# A nanobody against an I42 family protease inhibitor

The starting design was a 124-residue nanobody modelled against a protease inhibitor I42 family protein from an unclassified Kitasatospora, possibly one domain of that protein.

Target: MTSVTAPTQFLVLSEADLDKPLQVQLNGLVVVDLETNPSIGSDWRYEPLIGVPEQFELLSDAELSGKTPGSSGAHTFLFRAVRPGGGELRFQHELRGKPDGKPIQFTIKVVQPNT

Starting nanobody: QVKLEESGGGLVQAGGSLRLSCAASERTPNPKFSAWFRQAPGAEREFVAVIFKTGAITYYADSVKGRFTISRDNAKVTVYLQMNNLKREDTAVYFCAVALKKSFNLRPDDFDYWGQGTQVTVSS

Computed backbone of the complex, before any changes:
Amino acid sequence: MTSVTAPTQFLVLSEADLDKPLQVQLNGLVVVDLETNPSIGSDWRYEPLIGVPEQFELLSDAELSGKTPGSSGAHTFLFRAVRPGGGELRFQHELRGKPDGKPIQFTIKVVQPNT
Amino acid sequence: QVKLEESGGGLVQAGGSLRLSCAASERTPNPKFSAWFRQAPGAEREFVAVIFKTGAITYYADSVKGRFTISRDNAKVTVYLQMNNLKREDTAVYFCAVALKKSFNLRPDDFDYWGQGTQVTVSS
């Protein structure tokens, strides 16, 4: 194959995508956009599993408040898919800095570019 | 429908700076991503920078990384491109664009709305 670089893929995920089959190309970017409520201390923490091969590298994250008091905000995470195979992105909801409920998990297959 | 209008282009000497603006209509669906593309004479339109709707996430073409900064003002629904240390190779018409899709490539065909473009010319 000649030296043509494939375009970078973006995949945007929210809680609505938790039970869906998910797939991203190797070197693609995954945005995880999770709703928060800062007025009650609601936030999300990225929680990778220890000892599991990393299919994703966290590149950045940021928190934004809603426009008005009491409105929802967001915590957005950006990952790069760095290794083929089945991978996961796991997040823990927190209230006032303490775990709230079970972690959520996106299961995402990282696929190599067409061969 | 979304109306996008670019401004801020012009003539600048190499090493100089320009700031481009892209204003969007308030009467359209919220875009997921806003981006800048550029097109030099005789070339295909190429990706420059993209910003997520919240402003939290940005991504840049390698050729402009470290020199260009994309940002947005959510209150005014305006996207900016700060261009520093400009080079002759940056000469192009710059277009803003928005994508509504959740899955897309950084290619012109995957963006849903486009501005008319603003010329940037970098002289030696």
């Amino acid at each position: 194959m000649t030296s043509v670089t494939a375009p970078t893929q973006f995949l945007v995920l929210s809680e609505a995508d938790l039970d869906k089959p998910l797939q991203v190309q190797l070197n693609g970017l995954v945005v995880v956009d999770l709703e928060t409520n800062p007025s009650i201390g609601s936030d999300w923490r990225y929680e990778p599993l220890i000892g599991v091969p990393e299919q994703f590298e966290l590149l950045s994250d940021a928190e934004l408040s809603g426009k008005t008091p009491g409105s929802s905000g967001a915590h957005t995470f950006l990952f790069r898919a760095v290794r083929p195979g089945g991978g996961e992105l796991r997040f823990q909801h927190e209230l006032r800095g303490k775990p709230d409920g079970k972690p959520i998990q996106f299961t995402i297959k990282v696929v190599q570019p067409n061969t | 429908q979304v109306k996008l209008e670019e401004s801020g282009g012009g003539l600048v000497q190499a090493g100089g700076s320009l700031r481009l603006s892209c204003a969007a209509s308030e009467r359209t669906p919220n875009p997921k991503f806003s981006a800048w593309f550029r097109q030099a004479p005789g070339a295909e339109r190429e990706f420059v920078a993209v910003i997520f709707k919240t402003g939290a996430i940005t991504y840049y073409a390698d050729s402009v990384k470290g020199r260009f900064t994309i940002s947005r003002d959510n209150a005014k629904v305006t996207v900016y491109l700060q261009m520093n240390n400009l080079k002759r190779e940056d000469t192009a018409v710059y277009f803003c664009a928005v994508a509504l899709k959740k899955s897309f490539n950084l290619r012109p065909d995957d963006f849903d709305y486009w501005g008319q473009g603003t010329q940037v010319t970098v002289s030696s």

The nanobody's CDR3 ran alongside the target, forming backbone hydrogen bonds with target T8, F10 and V12. Binder F33 in CDR1 covered target F10 and V12, while CDR2 spread over the neighbouring strands, reaching target L29, V31, D33, L64, T76 and L78. Numbering is sequential along each chain.

Every structure, and every verdict on whether binding rose, fell or held, came from computation rather than measurement. Each mutant was compared with its parent, the best design up to that point. Mutations always refer to the binder.

## The CDR2 and CDR3 contacts

V50->L and T54->V in CDR2, with K102->N in CDR3, left predicted binding about the same. L50 still touched target F10, but V54 only grazed target L64. N102 kept the backbone hydrogen bond to target V12 while giving up the salt bridge to target D17. A new salt bridge from binder K53 to target D33 may have offset the losses. The parent was retained.

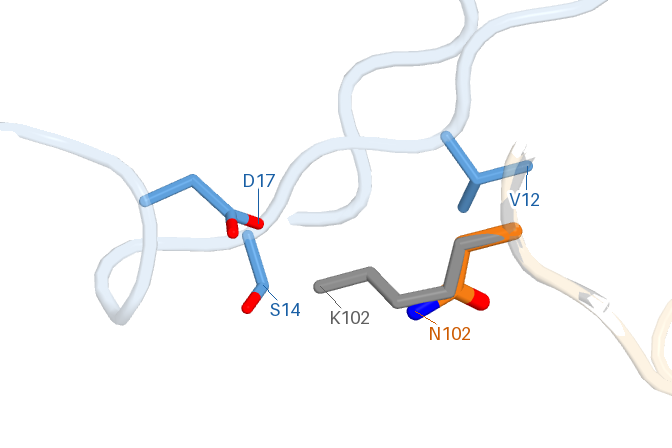
K102->N near target V12, S14 and D17, with the old side chain in gray, the new one in orange and target residues in blue. Only one of the repeated predictions is pictured each time, with dashes for its possible hydrogen bonds; the discussion ignores those that don't recur across predictions.

Y59->K in CDR2 with L106->F in CDR3 was predicted to weaken binding greatly. In the parent, both side chains lay against target F10, with Y59 also reaching target L29 and L106 target T8. The mutant could not be placed reliably on the target, so its contacts offered no explanation.

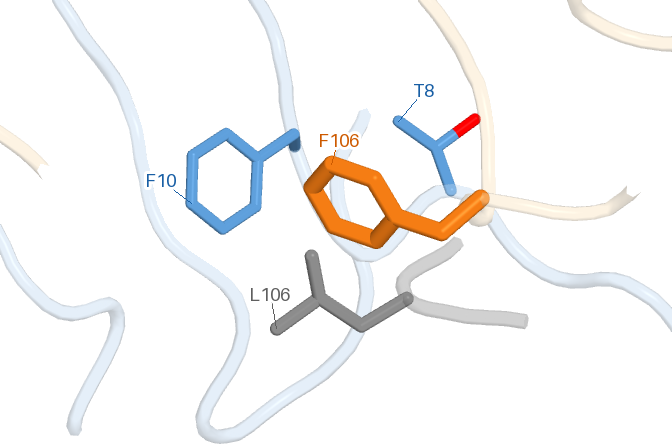
L106->F beside target T8 and F10.

The mutant combining F52->R, Y59->F and K102->G ranked far lower, and it too lacked a dependable binding geometry. The parent's F52 in CDR2 had spanned target V12, V31, D33 and T76. A charged side chain may suit that partly hydrophobic patch poorly, but the loss of the Y59 hydroxyl or the K102 side chain could also have contributed.

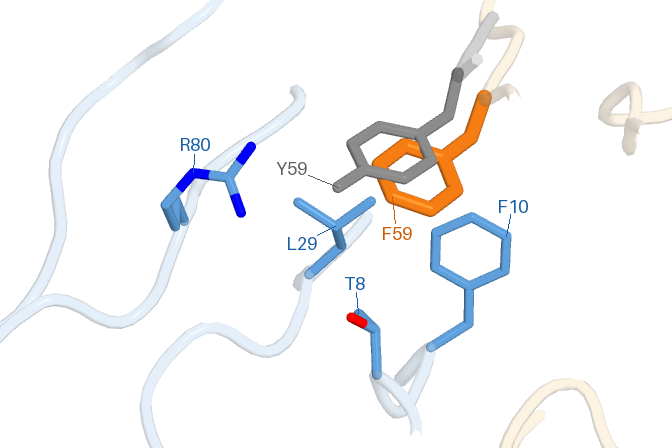
Y59->F with target T8, F10, L29 and R80.

F104->Y and L106->F, both in CDR3, underperformed in silico. Y104 kept its backbone hydrogen bond to target F10 but no longer nestled against it. F106 still touched that residue, yet lost its contact and backbone hydrogen bond with target T8. Although binder N105 gained contact with target Q9, the larger side chains seemed to fit this edge less well.

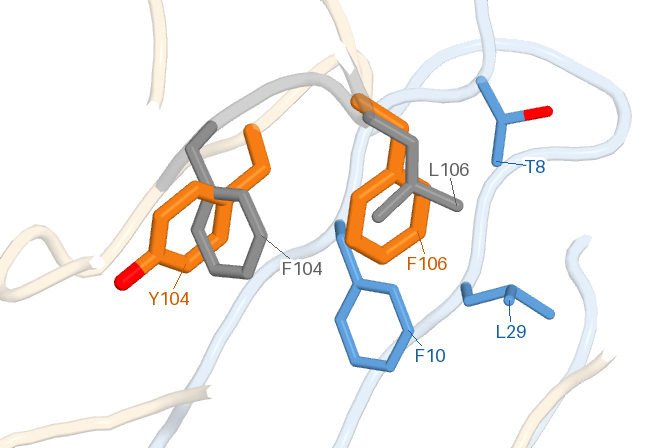
F104->Y and L106->F near target T8, F10 and L29.

For T54->P with Y59->L, the predicted effect was neutral. The nanobody shifted, and P54 kept little contact with target L64. L59 preserved the hydrophobic contacts with target F10 and L29 and added target V4. Binder K53 paired with target D33, while binder V50 and K102 stopped resting against target F10 and V12, respectively. None of these mutations was carried forward.

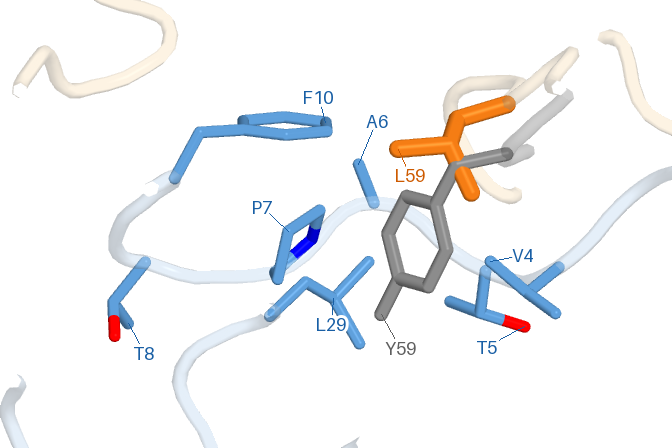
Y59->L among target V4, T5, A6, P7, T8, F10 and L29.

## CDR1, CDR2 and the face of the target's strands

F33->L in CDR1 was expected to reduce affinity. The phenylalanine had covered target F10 and V12, whereas leucine made no consistent target contact. New contacts from binder I57 to target D61 and binder N105 to target Q9 did not make up for it. Hydrophobicity alone was apparently insufficient, and the ring's reach and shape probably mattered.

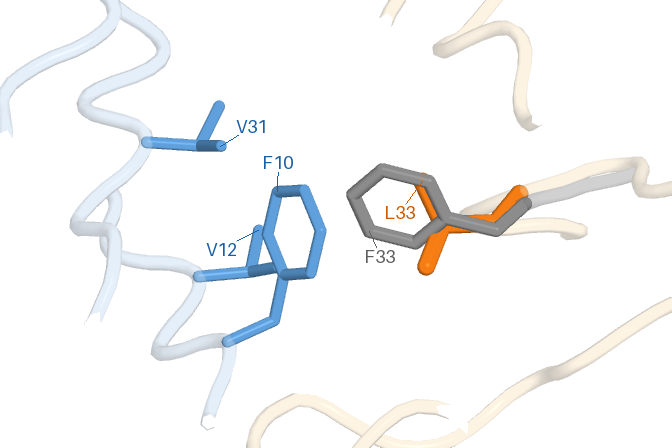
F33->L near target F10, V12 and V31.

F33->H together with F52->I ranked level with the parent. H33 kept only target V12, while I52 traded target V31, D33 and T76 for F10, perhaps covering what histidine had left exposed. Binder A56, I57 and N105 gained contacts, and binder T54 and K102 lost some. The parent stayed in place.

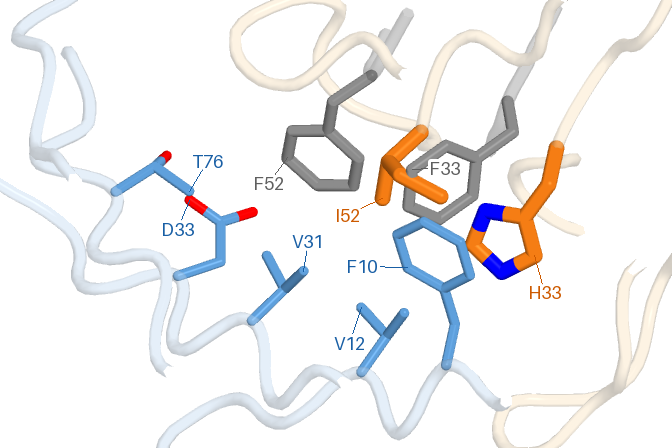
F33->H and F52->I with target F10, V12, V31, D33 and T76.

K53->R and I57->V in CDR2, with S103->L in CDR3, were predicted to strengthen binding. Lysine had only brushed target D33, but arginine, with its broad charged tip, formed a salt bridge. V57 kept target L78 and exchanged target T76 for V31, while binder A56 took up the T76 contact. L103 replaced a hydrogen bond to target Q9 with close contact against Q9 and L11.

Binder Y59 and N105 also gained hydrogen bonds to target T8 and Q9, respectively, though binder L106 lost its backbone bond to T8. No single mutation could be credited, and all three entered the new parent.

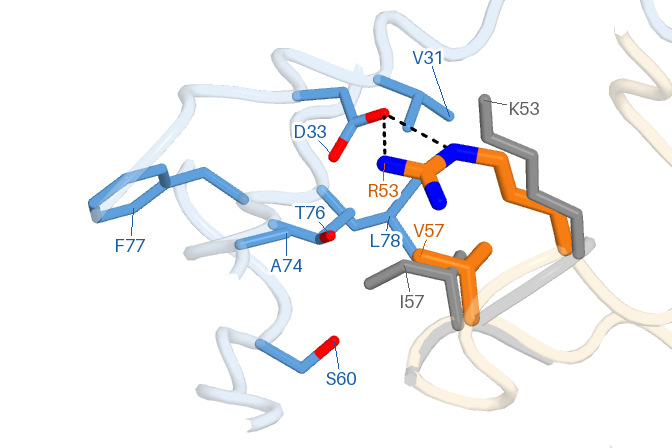
K53->R and I57->V with target V31, D33, S60, A74, T76, F77 and L78.

On this parent, F33->M had a strongly negative predicted effect. Methionine reached target F10 but not V12, and binder Y59 lost its hydrogen bond to target T8. Like leucine, it seemed a poor substitute for a flat ring, so F33 was kept.

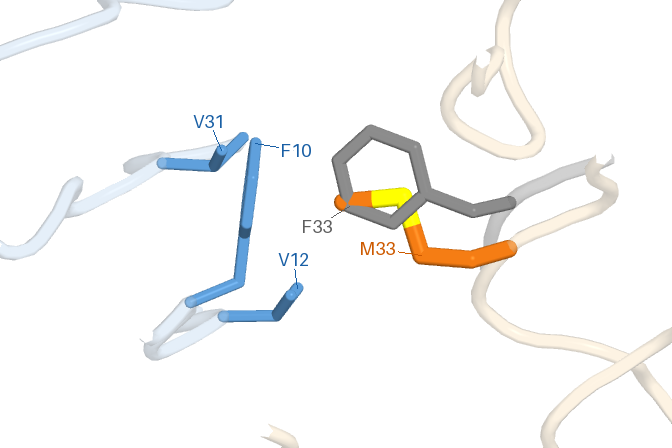
F33->M beside target F10, V12 and V31.

A CDR2 mutant carrying R53->Y, T54->G and V57->T ranked far below the parent. Uncharged Y53 could not form the salt bridge to target D33, G54 hardly reached target L64, and the more polar T57 kept target L78 but lost V31. The hydrogen bond from binder N105 to target Q9 also disappeared. Any of these losses could have contributed, and the mutant was discarded.

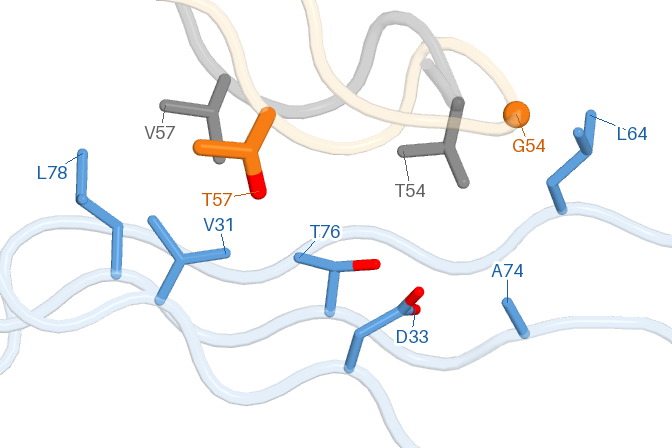
T54->G and V57->T near target V31, D33, L64, A74, T76 and L78.

## The CDR3 edge and the CDR2 rim

R107->I in CDR3 outperformed the parent in silico and was carried forward. Both side chains rested against target P7, but the nonpolar isoleucine plausibly suited the proline ring better. Neighbouring binder L106 also recovered its backbone hydrogen bond to target T8, which suggested a better seated loop.

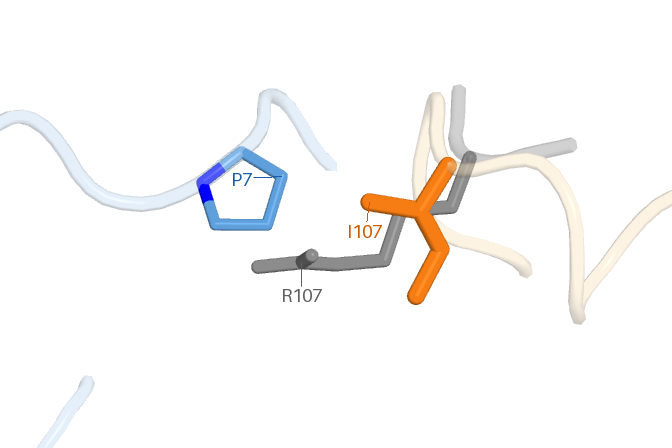
R107->I next to target P7.

T54->N in CDR2 with A99->T in CDR3 was expected to enhance affinity, and this mutant became the parent. N54 touched target L64 and hydrogen-bonded to target T76, just as threonine had in the preceding parent. Neither residue at position 99 made a lasting target contact, and binder K32 lost contact with target V12. The contacts did not explain the gain.

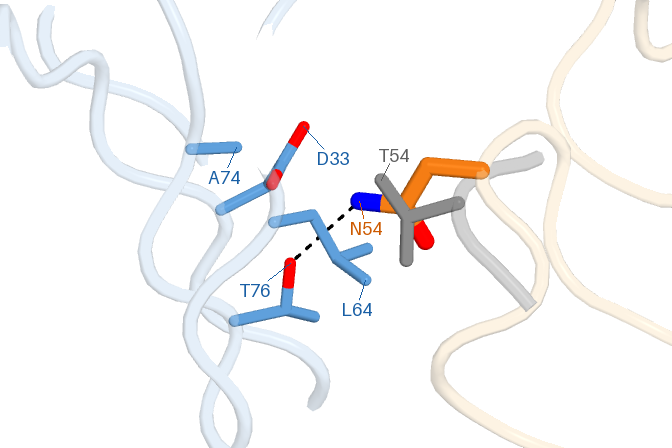
T54->N with target D33, L64, A74 and T76.

K102->S made little difference to predicted binding and was not adopted. Serine lost lysine's hydrogen bond to target S14 and its salt bridge with target D17, but the backbone bond to target V12 survived, and binder K32 regained contact with V12. As with asparagine earlier, the result suggested that the charge here was dispensable.

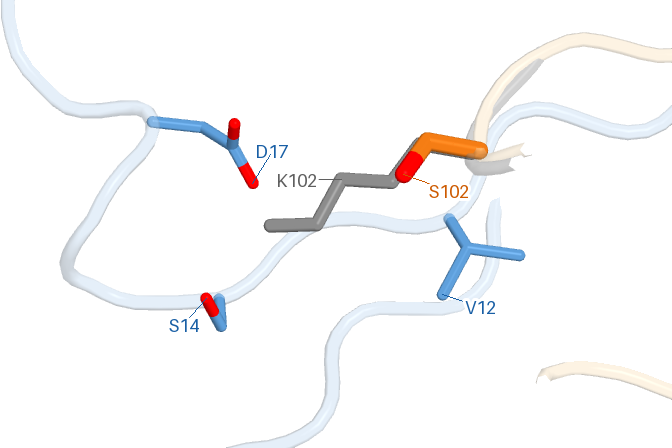
K102->S near target V12, S14 and D17.

With L103->K, the ranking held steady. Lysine lay against target Q9 and L11, presumably using its hydrocarbon stem as leucine had used its side chain, and added a hydrogen bond to the backbone of target Q23. Binder K102 meanwhile lost some contact with target D17. The extra bond brought no clear benefit, and L103 remained.

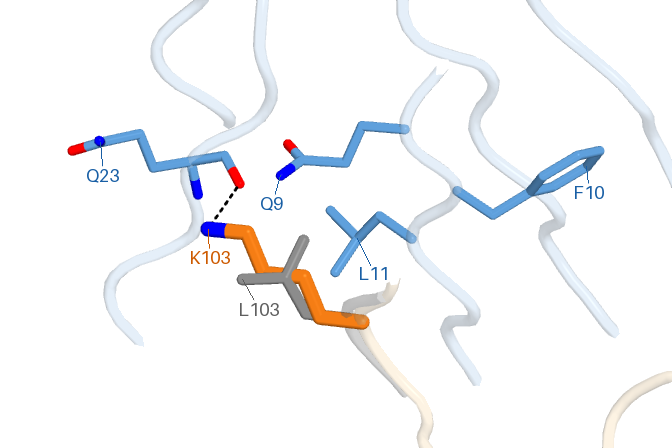
L103->K with target Q9, F10, L11 and Q23.

N54->D performed on a par with the parent in silico. Aspartate lost the hydrogen bond to target T76 and most contact with target L64, which binder R53 picked up. Binder F33 and F52 also lost contact with target V31 and V12, respectively. These losses were surprisingly well tolerated, but the parent kept N54.

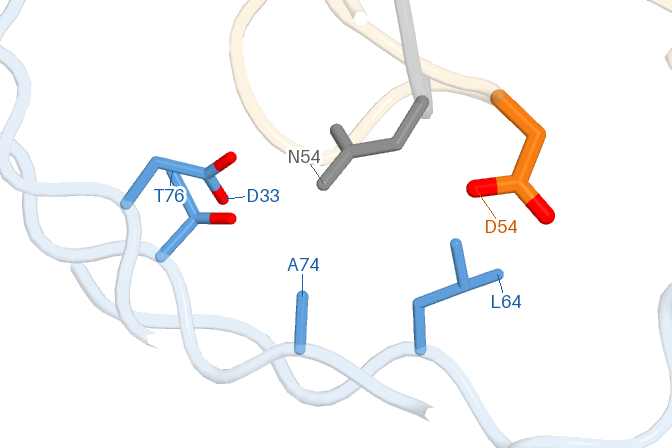
N54->D near target D33, L64, A74 and T76.

Y59->R was predicted to preserve binding and was not carried forward. Tyrosine had touched target T8, F10 and L29, while arginine kept only L29. Together with the earlier leucine mutant, this implied that position 59 did not require an aromatic ring.

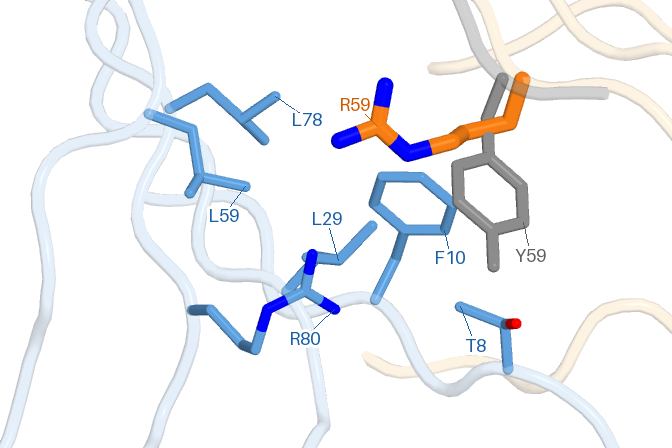
Y59->R among target T8, F10, L29, L59, L78 and R80.

## The interface as a whole

The best design carried K53->R, T54->N, I57->V, A99->T, S103->L and R107->I. It ranked far higher than the starting nanobody, and its interface was predicted with confidence.

Final nanobody: QVKLEESGGGLVQAGGSLRLSCAASERTPNPKFSAWFRQAPGAEREFVAVIFRNGAVTYYADSVKGRFTISRDNAKVTVYLQMNNLKREDTAVYFCAVTLKKLFNLIPDDFDYWGQGTQVTVSS

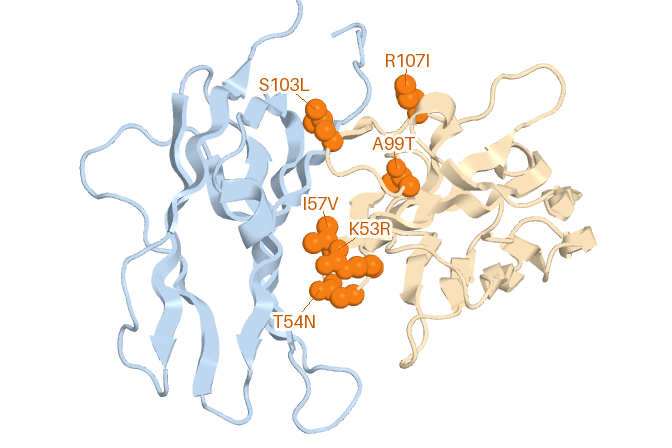
The final complex, with the target in pale blue, the binder in pale orange and side chains that differ from the start as orange spheres.

The predictions favored a binder that covered target F10, V12 and V31 with hydrophobic side chains, while CDR3 positions 106, 104 and 102 made backbone hydrogen bonds to target T8, F10 and V12. Phenylalanine was the preferred residue at binder position 33, with histidine tolerated alongside I52. Isoleucine at 107, against target P7, was the one gain traced to a single mutation. As a group, the predictions also favored arginine at 53 facing target D33, valine at 57 over target V31 and L78, and leucine at 103 against target Q9 and L11. N54 and T99 helped as a pair, for unclear reasons.

Binder positions 54, 59 and 102 accepted varied side chains, and 103 accepted lysine. The predictions argued most directly against leucine or methionine at 33. They also disfavored both mutants containing F106, the R52, F59 and G102 combination, and the Y53, G54 and T57 combination, although none of those mutations was tested alone.